Scientist: How does the starting antibody Fv sit on its target, corrinoid adenosyltransferase?

The target sequence is: MRLGKITTRTGDDGTTGLADGSRLPKDHPRIVAIGSVDELNSHLGLLLTEALPDEVRAELLRIQNDLFDFGGMLATPGAPFDAGKLARLDEAITRYNADLPPLREFILPGGTRAAALCHVSRSVARRAERDFNSLVQNEIAPREGLQYLNRLSDLLFVLCRVLNLAAGQPETLWQR

The starting design is: VH: QVQLQQSGAELVRPGTSVKISCKASGYTFTIFKIGWVKQRPGHGLEWIGDIRHKSGITNYNEKFKGKATLTADTSSSTAYMQLSSLTSEDSAVYFCATQRQPDKYWGQGTTLTVSS VL: DIQMTQSSSSFSVSLGDRTTITCKASEDVLNMVAWFQQKPGNAPRLLISGASKLETGVPSRFSGSGSGKDYTLSITSLQTEDVATYYCQQAFDRPRTFGGGTKLEIK

Predicted complex (target, then binder):
Amino acid sequence: MRLGKITTRTGDDGTTGLADGSRLPKDHPRIVAIGSVDELNSHLGLLLTEALPDEVRAELLRIQNDLFDFGGMLATPGAPFDAGKLARLDEAITRYNADLPPLREFILPGGTRAAALCHVSRSVARRAERDFNSLVQNEIAPREGLQYLNRLSDLLFVLCRVLNLAAGQPETLWQR
Amino acid sequence: QVQLQQSGAELVRPGTSVKISCKASGYTFTIFKIGWVKQRPGHGLEWIGDIRHKSGITNYNEKFKGKATLTADTSSSTAYMQLSSLTSEDSAVYFCATQRQPDKYWGQGTTLTVSS
Amino acid sequence: DIQMTQSSSSFSVSLGDRTTITCKASEDVLNMVAWFQQKPGNAPRLLISGASKLETGVPSRFSGSGSGKDYTLSITSLQTEDVATYYCQQAFDRPRTFGGGTKLEIK
């Protein structure tokens, strides 16, 4: 059994433990970044409760596993970043963009429920990127992680458009 | 509701080509992809590829690249699959299908017989 | 490609019995598994998506379960209209792949 208890109270003193046994304040940049990545992954879990095209669902499930690994990397100081995960995002962006018409104007976030949830996840990914950048600037962490979160927000934007297209939902253009 | 109607059975000679149609009706504006599946007796079901109805963008199973060519005509809501350089191994029932959540819709199938 | 293996090609089953059909993926497919029923002369019919979600209009005697590489379709209280071939499919990675099928027959 992977879990025996649902509460430990080990964090009641305002600190939390890392995989190497060290402890940090809960507001430490590393802990903030871990939390932001976990929040992002939770939003993807919410998005996955919607009806989605099979290809998109498979992509999001792969990303959730990669974000779980990303959080583990953050919880293990000195752990390397797996560059293959970045390459997979690049390939996916190219593939999904090929399905989309070009944009002539900015779009407003929204559309179907699934597309709106995907836009929320995109915004959370951008915040997770900022939180991770703060860690890179103040502590040793792999810069490739920053590239990953940036690319993930790009993919989620592309997927928002794919989800609206799949549903026959027109995108709302920004009125100048 | 969506309905997929395929063209009728074909009897053709080896080395020729055939084009199978799949016409969508009902709520066709919500169809994102039309997929194609091959079924031979004793070989089960094989995914050939799919086409995005509106954009015409295709993805192929590598096994069928060069064998199958998928196209779509948005104005008639019809997808097509052309099979080239036919051999006896291409004799099968071919289905088209949509990917709609929660339901997936299938055409009735098109039997292709390649004989000399 | 991800292989989907249905180890039994056919079963003979009595009316009213419970039966299970298994499907094994060569890699973890993260529950992106569908089950189809096909009767002779007809197109496949989707029964289960996402490993366990019963599709609209499918009798509740059908259920799906599994995770990782191992997936199961269960039929309780078998009826005459359940005589068919059943296929699993993974939709996790390209190309989509099907199991070889399992034919149910009445004793």
């Amino acid at each position: 059994m992977r879990l025996g208890k649902i509460t430990t109270r080990t964090g009641d003193d305002g600190t939390t433990g890392l995989a190497d046994g060290s402890r940090l304040p809960k507001d430490h940049p590393r802990i903030v970044a871990i939390g932001s990545v976990d929040e992002l992954n939770s939003h993807l879990g919410l998005l996955l409760t919607e009806a989605l095209p099979d290809e998109v669902r498979a992509e999001l499930l792969r990303i959730q596993n990669d974000l779980f690994d990303f959080g583990g990397m953050l919880a293990t100081p000195g752990a390397p970043f797996d560059a293959g995960k970045l390459a997979r995002l690049d390939e996916a962006i190219t593939r999904y963009n090929a399905d989309l018409p070009p944009l002539r104007e900015f779009i407003l976030p929204g559309g179907t429920r699934a597309a709106a949830l995907c836009h929320v996840s995109r915004s959370v990914a951008r915040r997770a990127e900022r939180d991770f950048n703060s860690l890179v600037q103040n502590e040793i962490a792999p810069r490739e992680g920053l590239q990953y979160l940036n690319r993930l927000s790009d993919l989620l934007f592309v997927l928002c458009r794919v989800l609206n297209l799949a549903a026959g939902q027109p995108e709302t253009l920004w009125q100048r | 509701q969506v309905q997929l109607q395929q063209s009728g059975a074909e009897l053709v000679r080896p080395g020729t080509s055939v084009k199978i149609s799949c016409k969508a009706s009902g709520y066709t504006f919500t169809i994102f992809k039309i997929g194609w599946v091959k079924q031979r007796p004793g070989h089960g079901l094989e995914w050939i590829g799919d086409i995005r109805h509106k954009s015409g963008i295709t993805n192929y199973n590598e096994k069928f690249k060069g064998k199958a060519t998928l196209t779509a005509d948005t104005s008639s809501s019809t997808a097509y699959m052309q099979l080239s350089s036919l051999t006896s191994e291409d004799s099968a029932v071919y289905f088209c299908a949509t990917q709609r959540q929660p339901d997936k819709y299938w055409g009735q199938g098109t039997t292709l017989t390649v004989s000399s | 490609d991800i292989q989907m293996t249905q180890s039994s090609s056919s079963f003979s089953v009595s009316l009213g019995d419970r039966t299970t059909i298994t499907c094994k993926a060569s890699e973890d497919v993260l529950n992106m598994v569908a089950w189809f029923q096909q009767k002779p002369g007809n197109a496949p019919r989707l029964l289960i998506s996402g490993a366990s979600k019963l599709e609209t209009g499918v009798p509740s005697r059908f259920s799906g379960s599994g995770s990782g590489k191992d997936y199961t379709l269960s039929i309780t209280s078998l009826q005459t209209e359940d005589v068919a071939t059943y296929y699993c499919q993974q939709a996790f990675d390209r190309p989509r792949t099907f199991g070889g099928g399992t034919k149910l027959e009445i004793k």

Colleague: It rests on a mostly helical surface. Numbering each chain sequentially, heavy-chain K104 and light-chain R96 form salt bridges with target D54, while heavy-chain K33 and R52 pair with target E55, and R52 also with target D99. Light-chain L30, M32 and F92 together cover target R57, A58, L61 and R62. Every effect on binding we discuss, like every structure, is computed rather than measured.

Scientist: The first trial combines heavy-chain K54I and light-chain M32Y. The lysine has no stable contact, while the methionine, in CDR-L1, lies against target D54, R57 and L61. What is the expected outcome?

Colleague: Binding is likely much impaired, so the starting design stays. No reliable pose emerges. Tyrosine may be too bulky against that helix, but the two swaps cannot be judged separately.

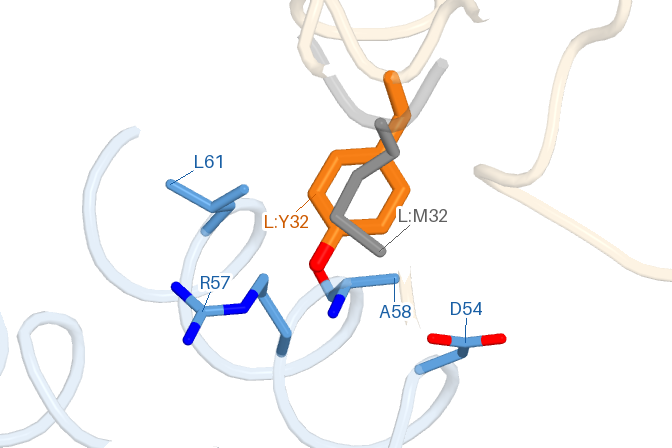
Light-chain M32Y beside target D54, R57, A58 and L61, with the old side chain gray, the new one orange and target residues blue. These views use one predicted model apiece and draw its polar contacts as dashes; a bond that most other predictions lack is treated as absent in the text.

Scientist: Next come heavy-chain Q99K and Q101Y, in CDR-H3. Q99 grazes target D54; Q101 touches target A51 and L52 and hydrogen-bonds to D54 and the L52 backbone. Would the binder hold more firmly?

Colleague: No, far less firmly in the prediction, and both are dropped. The variant cannot be placed with confidence. A new charge or a rigid ring might disturb the loop's fit.

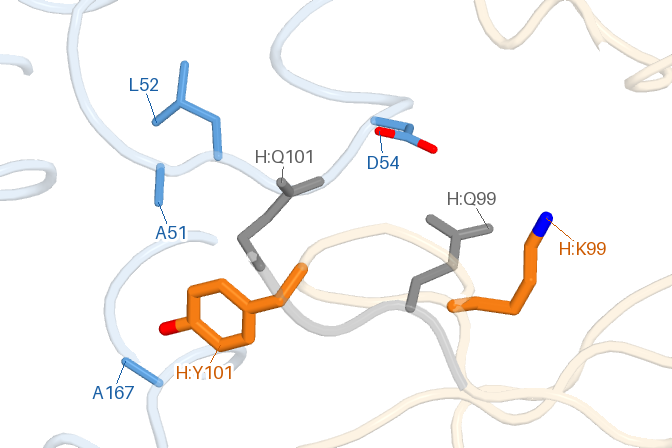
Heavy-chain Q99K and Q101Y, overlaid on the earlier pose, near target A51, L52, D54 and A167.

Scientist: Now heavy-chain Q101M replaces that same glutamine, alongside light-chain L30Y, where leucine rests on target L61. Would you expect a looser hold?

Colleague: No, the predicted hold tightens, making this the best design so far. M101 gives up the hydrogen bonds and lies along target A51, L52 and P53, while Y30 keeps target L61. Light-chain M32 gains target A58, light-chain F92 gains L61, and heavy-chain R100 hydrogen-bonds to the target A166 backbone, though heavy-chain I57 leaves target A98. Flexible methionine plausibly suits that nonpolar loop, but either swap could be responsible.

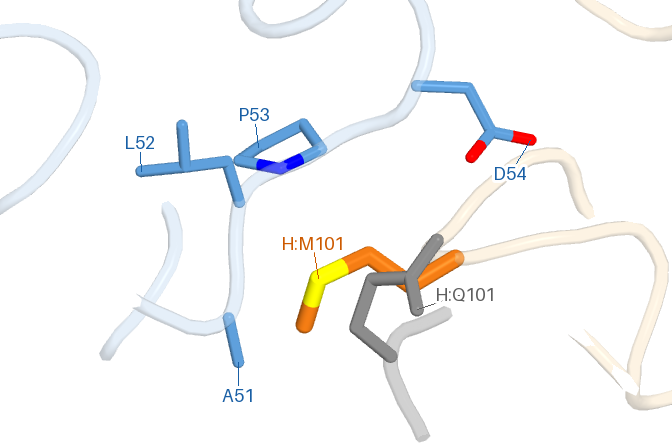
Heavy-chain Q101M near target A51, L52, P53 and D54, with the old binder overlaid on the new pose.

Scientist: On that design, take heavy-chain I31N and F32H, in CDR-H1. I31 now touches target D99, V162 and L165, and F32 has no lasting contact. Is the pair tolerated without loss of affinity?

Colleague: No, predicted affinity falls sharply, and neither is kept. N31 retains target D99 and L165 but loses V162; H32 has no steady partner. Heavy-chain R100 loses its hydrogen bond, although heavy-chain S55 and I57 pick up target D99 and A98, respectively. The loop may have become too polar for this patch.

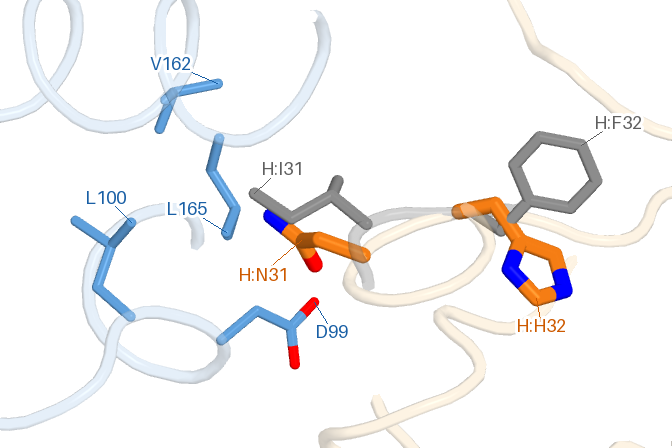
Heavy-chain I31N and F32H beside target D99, L100, V162 and L165.

Scientist: Then sort heavy-chain I31N alone, replacing the same isoleucine: stronger binder, weaker binder or no change?

Colleague: A much weaker binder by prediction, with no dependable pose, so I31 stays. This swap is damaging by itself, probably because a polar amide is a poor partner for target V162 and L165.

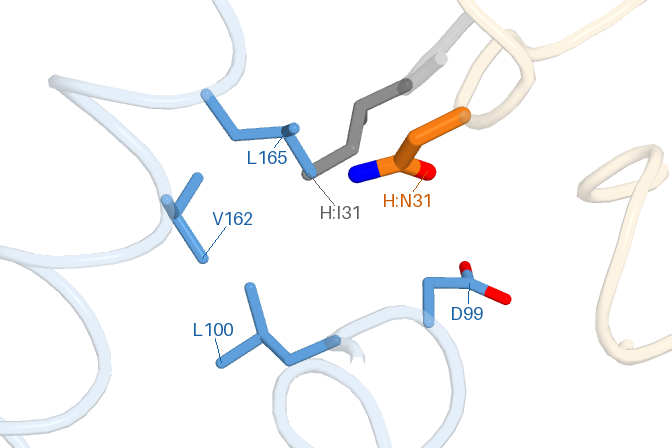
Heavy-chain I31N beside target D99, L100, V162 and L165.

Scientist: Light-chain D93R changes a CDR-L3 aspartate that forms a salt bridge with target R62. How is it expected to compare with the best design so far?

Colleague: Binding is likely far poorer, and D93 remains. There is no trustworthy pose to inspect, but reversing the charge presumably turns attraction to target R62 into repulsion.

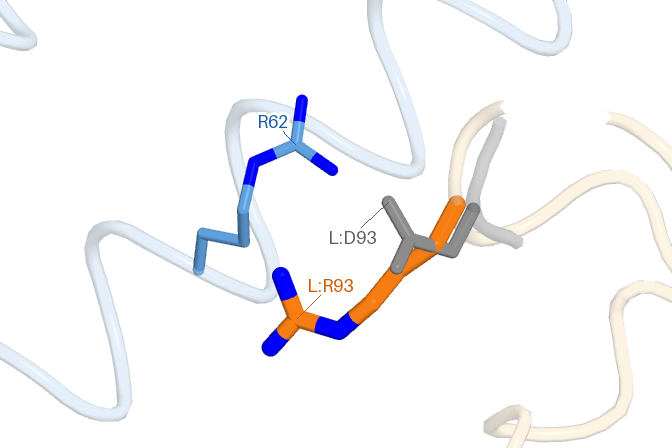
Light-chain D93R beside target R62.

Scientist: Consider heavy-chain F32H alone, where the phenylalanine has no steady contact. Would that grip more firmly?

Colleague: No, the modelled grip is less firm, so F32 stays. Histidine finds no steady contact either, and the bond from heavy-chain R100 to the target A166 backbone disappears. Phenylalanine may help indirectly, by supporting the neighboring loops.

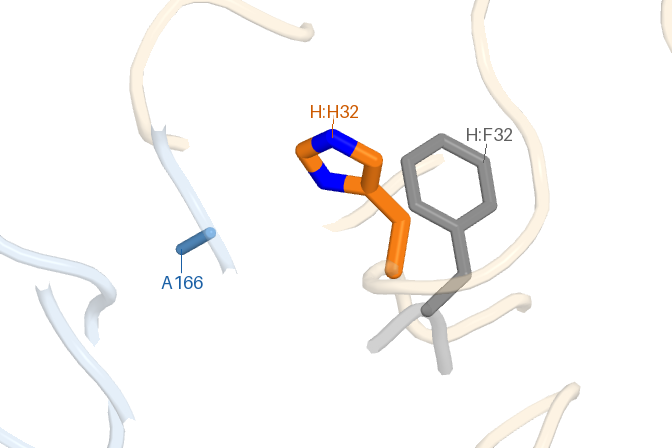
Heavy-chain F32H near target A166.

Scientist: Light-chain A91Y and R96T both concern target D54: the alanine touches it and the arginine forms a salt bridge with it. Would you expect these to loosen the hold?

Colleague: Yes, it is predicted to loosen, and both are discarded. Y91 still touches target D54, but T96 loses the bridge. In the heavy chain, I31, R100 and M101 lose their links to target V162, A166 and P53, respectively, while I57 regains A98. The missing charge could explain it, as could a shift forced by the larger ring.

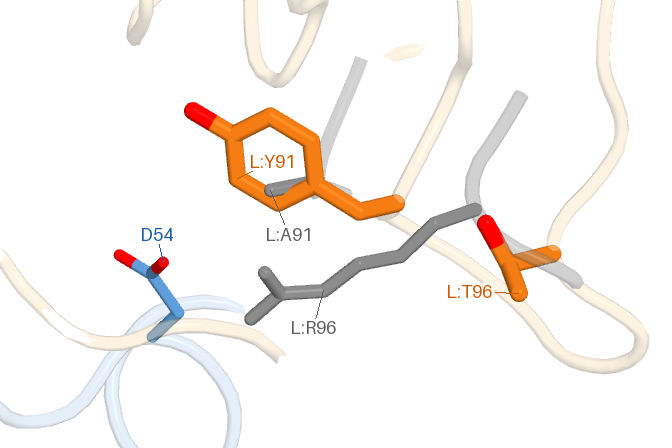
Light-chain A91Y and R96T beside target D54.

Scientist: Heavy-chain I34M alters a CDR-H1 residue with no regular target contact. Is it tolerated?

Colleague: Yes, with predicted affinity about unchanged, though it is not adopted. Methionine also stays off the target, so this probably just exchanges similar nonpolar side chains within the antibody.

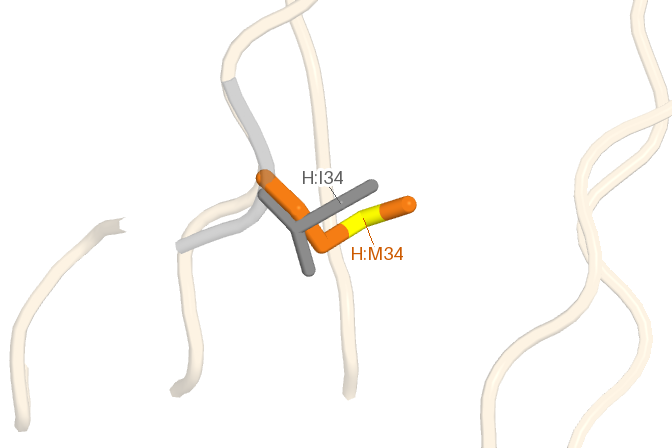
Heavy-chain I34M, with no target residue close enough to draw.

Scientist: In heavy-chain F29Y, the original ring rests against target A166. Stronger, weaker or no change?

Colleague: Essentially no change in computed binding, so F29 stays. Tyrosine touches target L165 as well as A166, while heavy-chain I31 loses target V162. The gain and loss may cancel.

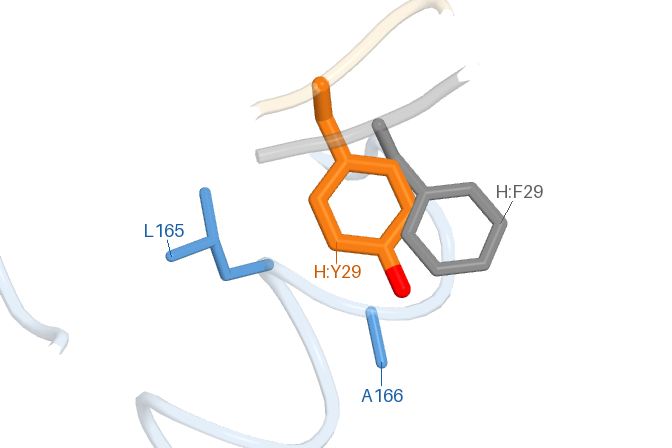
Heavy-chain F29Y beside target L165 and A166.

Scientist: Next are light-chain Y30T and M32H. Y30 covers target L61, and M32 spans target D54, R57, A58 and L61. What outcome is expected?

Colleague: Binding is likely greatly impaired, and neither carries forward. No convincing pose is found. Both swaps reduce the nonpolar surface offered to target L61, a plausible cause, though their shares are unknown.

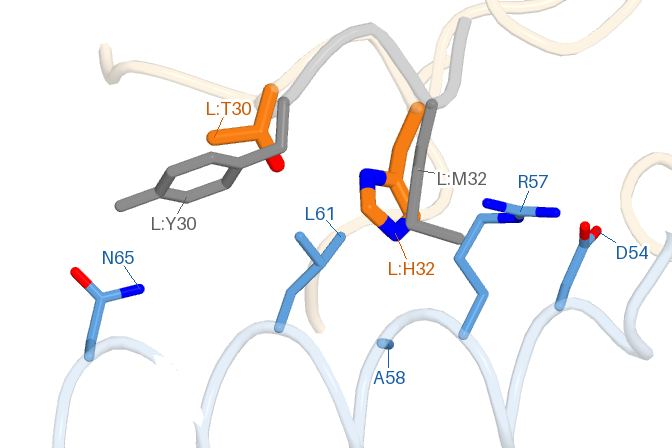
Light-chain Y30T and M32H, overlaid on the earlier pose, near target D54, R57, A58, L61 and N65.

Scientist: Heavy-chain K54G removes a CDR-H2 side chain that only brushes target D99 and P101. Would the binder hold on more firmly?

Colleague: No, less firmly according to the prediction, so K54 is retained. Glycine makes no stable contact. So small a contact change explains little; perhaps the loop becomes too flexible or loses a longer-range attraction to target D99.

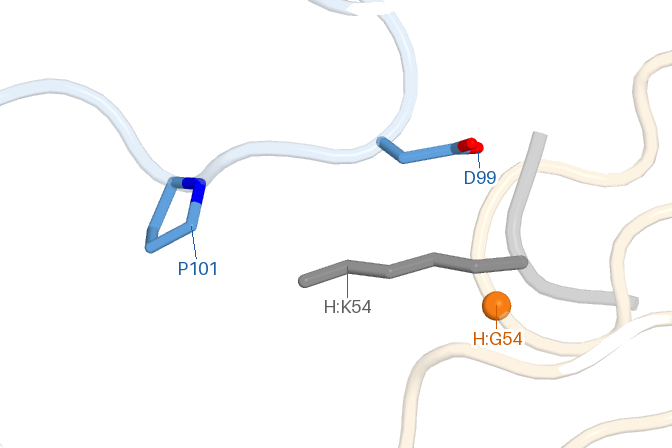
Heavy-chain K54G near target D99 and P101.

Scientist: Heavy-chain P102T replaces a CDR-H3 proline that just reaches target D54. Would you expect the hold to loosen?

Colleague: No, it is predicted to tighten, and T102 joins the best design so far. Threonine has no steady target contact here, so the contacts do not explain the gain. Removing proline's backbone constraint may let the loop settle better.

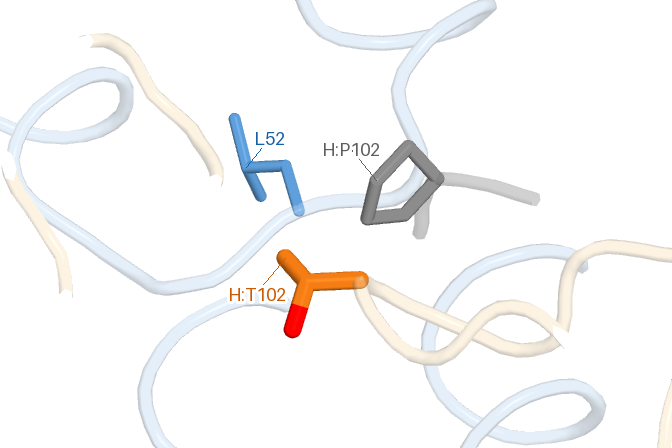
Heavy-chain P102T near target L52, with the old binder overlaid on the new pose.

Scientist: In the same loop comes heavy-chain R100I, whose arginine now only skims target A166. Is it tolerated without losing affinity?

Colleague: Yes, and predicted affinity even improves, so this becomes the best design so far. Isoleucine also only skims target A166, but its heavy-chain neighbors gain: F32 meets target A166, M101 reaches target A167, and Q99 hydrogen-bonds to the target D54 backbone. The shorter, uncharged side chain may let them seat more closely.

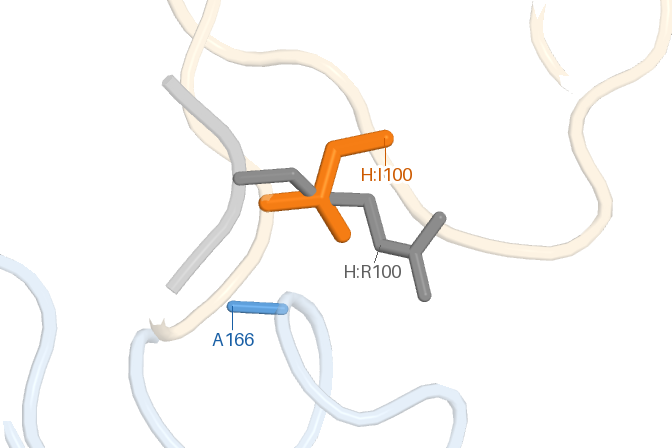
Heavy-chain R100I near target A166.

Scientist: Take heavy-chain M101F with light-chain F92W. M101 touches target P53, A166 and A167. F92 lies on target A58, L61 and R62, with its backbone hydrogen-bonded to R62. Stronger, weaker or no change?

Colleague: No real change in predicted binding, so neither is adopted. Both rings preserve those contacts, and F101 adds target A51. Heavy-chain T102 also meets target L52, and light-chain R94 forms a salt bridge with target E55. Both sites seem to have room, but extra contacts need not bring a benefit.

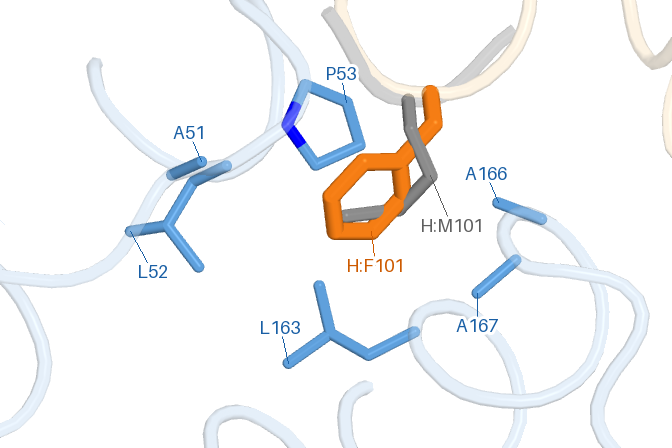
Heavy-chain M101F among target A51, L52, P53, L163, A166 and A167.

Scientist: Heavy-chain S55F changes a CDR-H2 serine in glancing contact with target A98. What is the expected result?

Colleague: Binding is likely much worse, so S55 stays. Phenylalanine lies against target A98 and D99, but heavy-chain R52 loses its packing against target R95, and heavy-chain Q99 loses its bond to the target D54 backbone. The ring may push the antibody out of position.

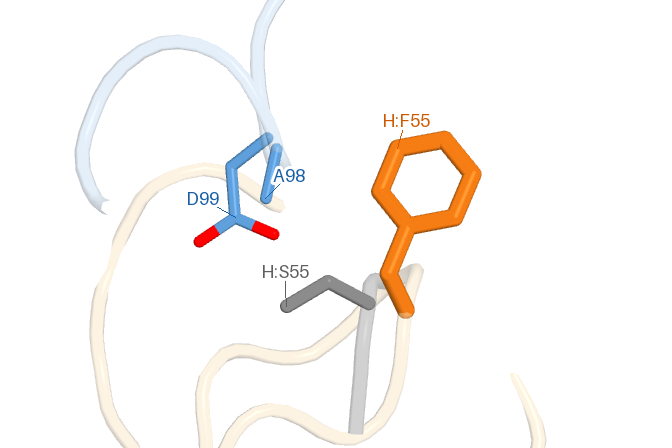
Heavy-chain S55F beside target A98 and D99.

Scientist: Now heavy-chain R52P comes with light-chain M32F. R52 bridges to target E55 and D99 and lies against the like-charged R95; M32 covers target D54, R57, A58 and L61. Would this hold more firmly?

Colleague: No, the predicted hold is far weaker, and both are rejected. Proline touches target D99 but forms no salt bridges, and phenylalanine keeps the methionine's partners except target D54. Heavy-chain Q99 loses its hydrogen bond, and light-chain F92 leaves target L61. Lost charge pairing is a likely contributor, though neither swap is tested alone.

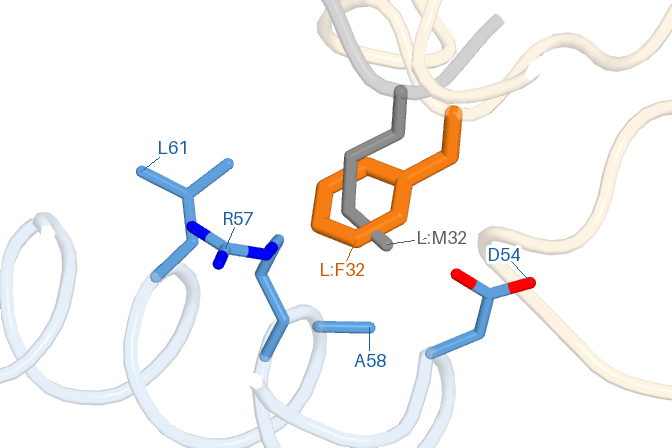
Light-chain M32F beside target D54, R57, A58 and L61.

Scientist: Which design is best overall?

Colleague: The one carrying heavy-chain R100I, Q101M and P102T with light-chain L30Y. It is predicted to bind far better than the start, with a confidently modelled interface.

Its sequence is: VH: QVQLQQSGAELVRPGTSVKISCKASGYTFTIFKIGWVKQRPGHGLEWIGDIRHKSGITNYNEKFKGKATLTADTSSSTAYMQLSSLTSEDSAVYFCATQIMTDKYWGQGTTLTVSS VL: DIQMTQSSSSFSVSLGDRTTITCKASEDVYNMVAWFQQKPGNAPRLLISGASKLETGVPSRFSGSGSGKDYTLSITSLQTEDVATYYCQQAFDRPRTFGGGTKLEIK

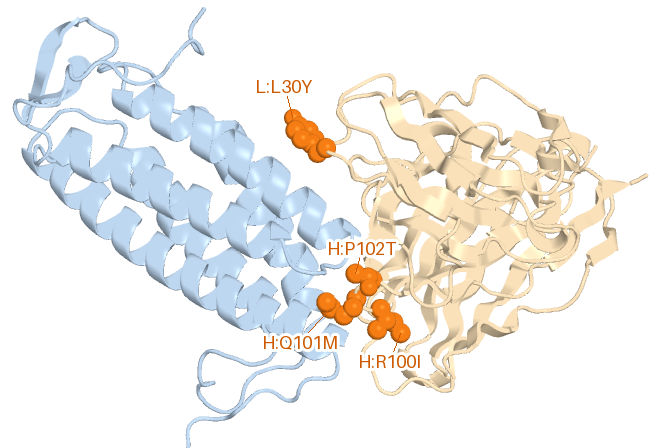
The whole final complex, with the target pale blue, the binder pale orange and side chains that differ from the start as orange spheres.

Scientist: What does this target want from a binder?

Colleague: The predictions favor complementary charges: heavy-chain K33 and R52 at target E55, R52 also at target D99, heavy-chain K104 at target D54, and acidic light-chain D93 at target R62.

They also favor nonpolar or aromatic cover in two places. Light-chain Y30, M32 and F92 surround target L61. Heavy-chain M101 spans target P53, A166 and A167, while heavy-chain F32 meets target D99, V162 and A166. Around these, they prefer a nonpolar residue at heavy-chain 31, and isoleucine and threonine at heavy-chain 100 and 102, probably for loop fit.

They argue against polar replacements at heavy-chain 31 or 32, charge reversal at light-chain 93, glycine at heavy-chain 54 and a bulky ring at heavy-chain 55. With less certainty, since these swaps only come in pairs, they also favor keeping heavy-chain R52, light-chain R96 and a flexible methionine rather than a ring at light-chain 32.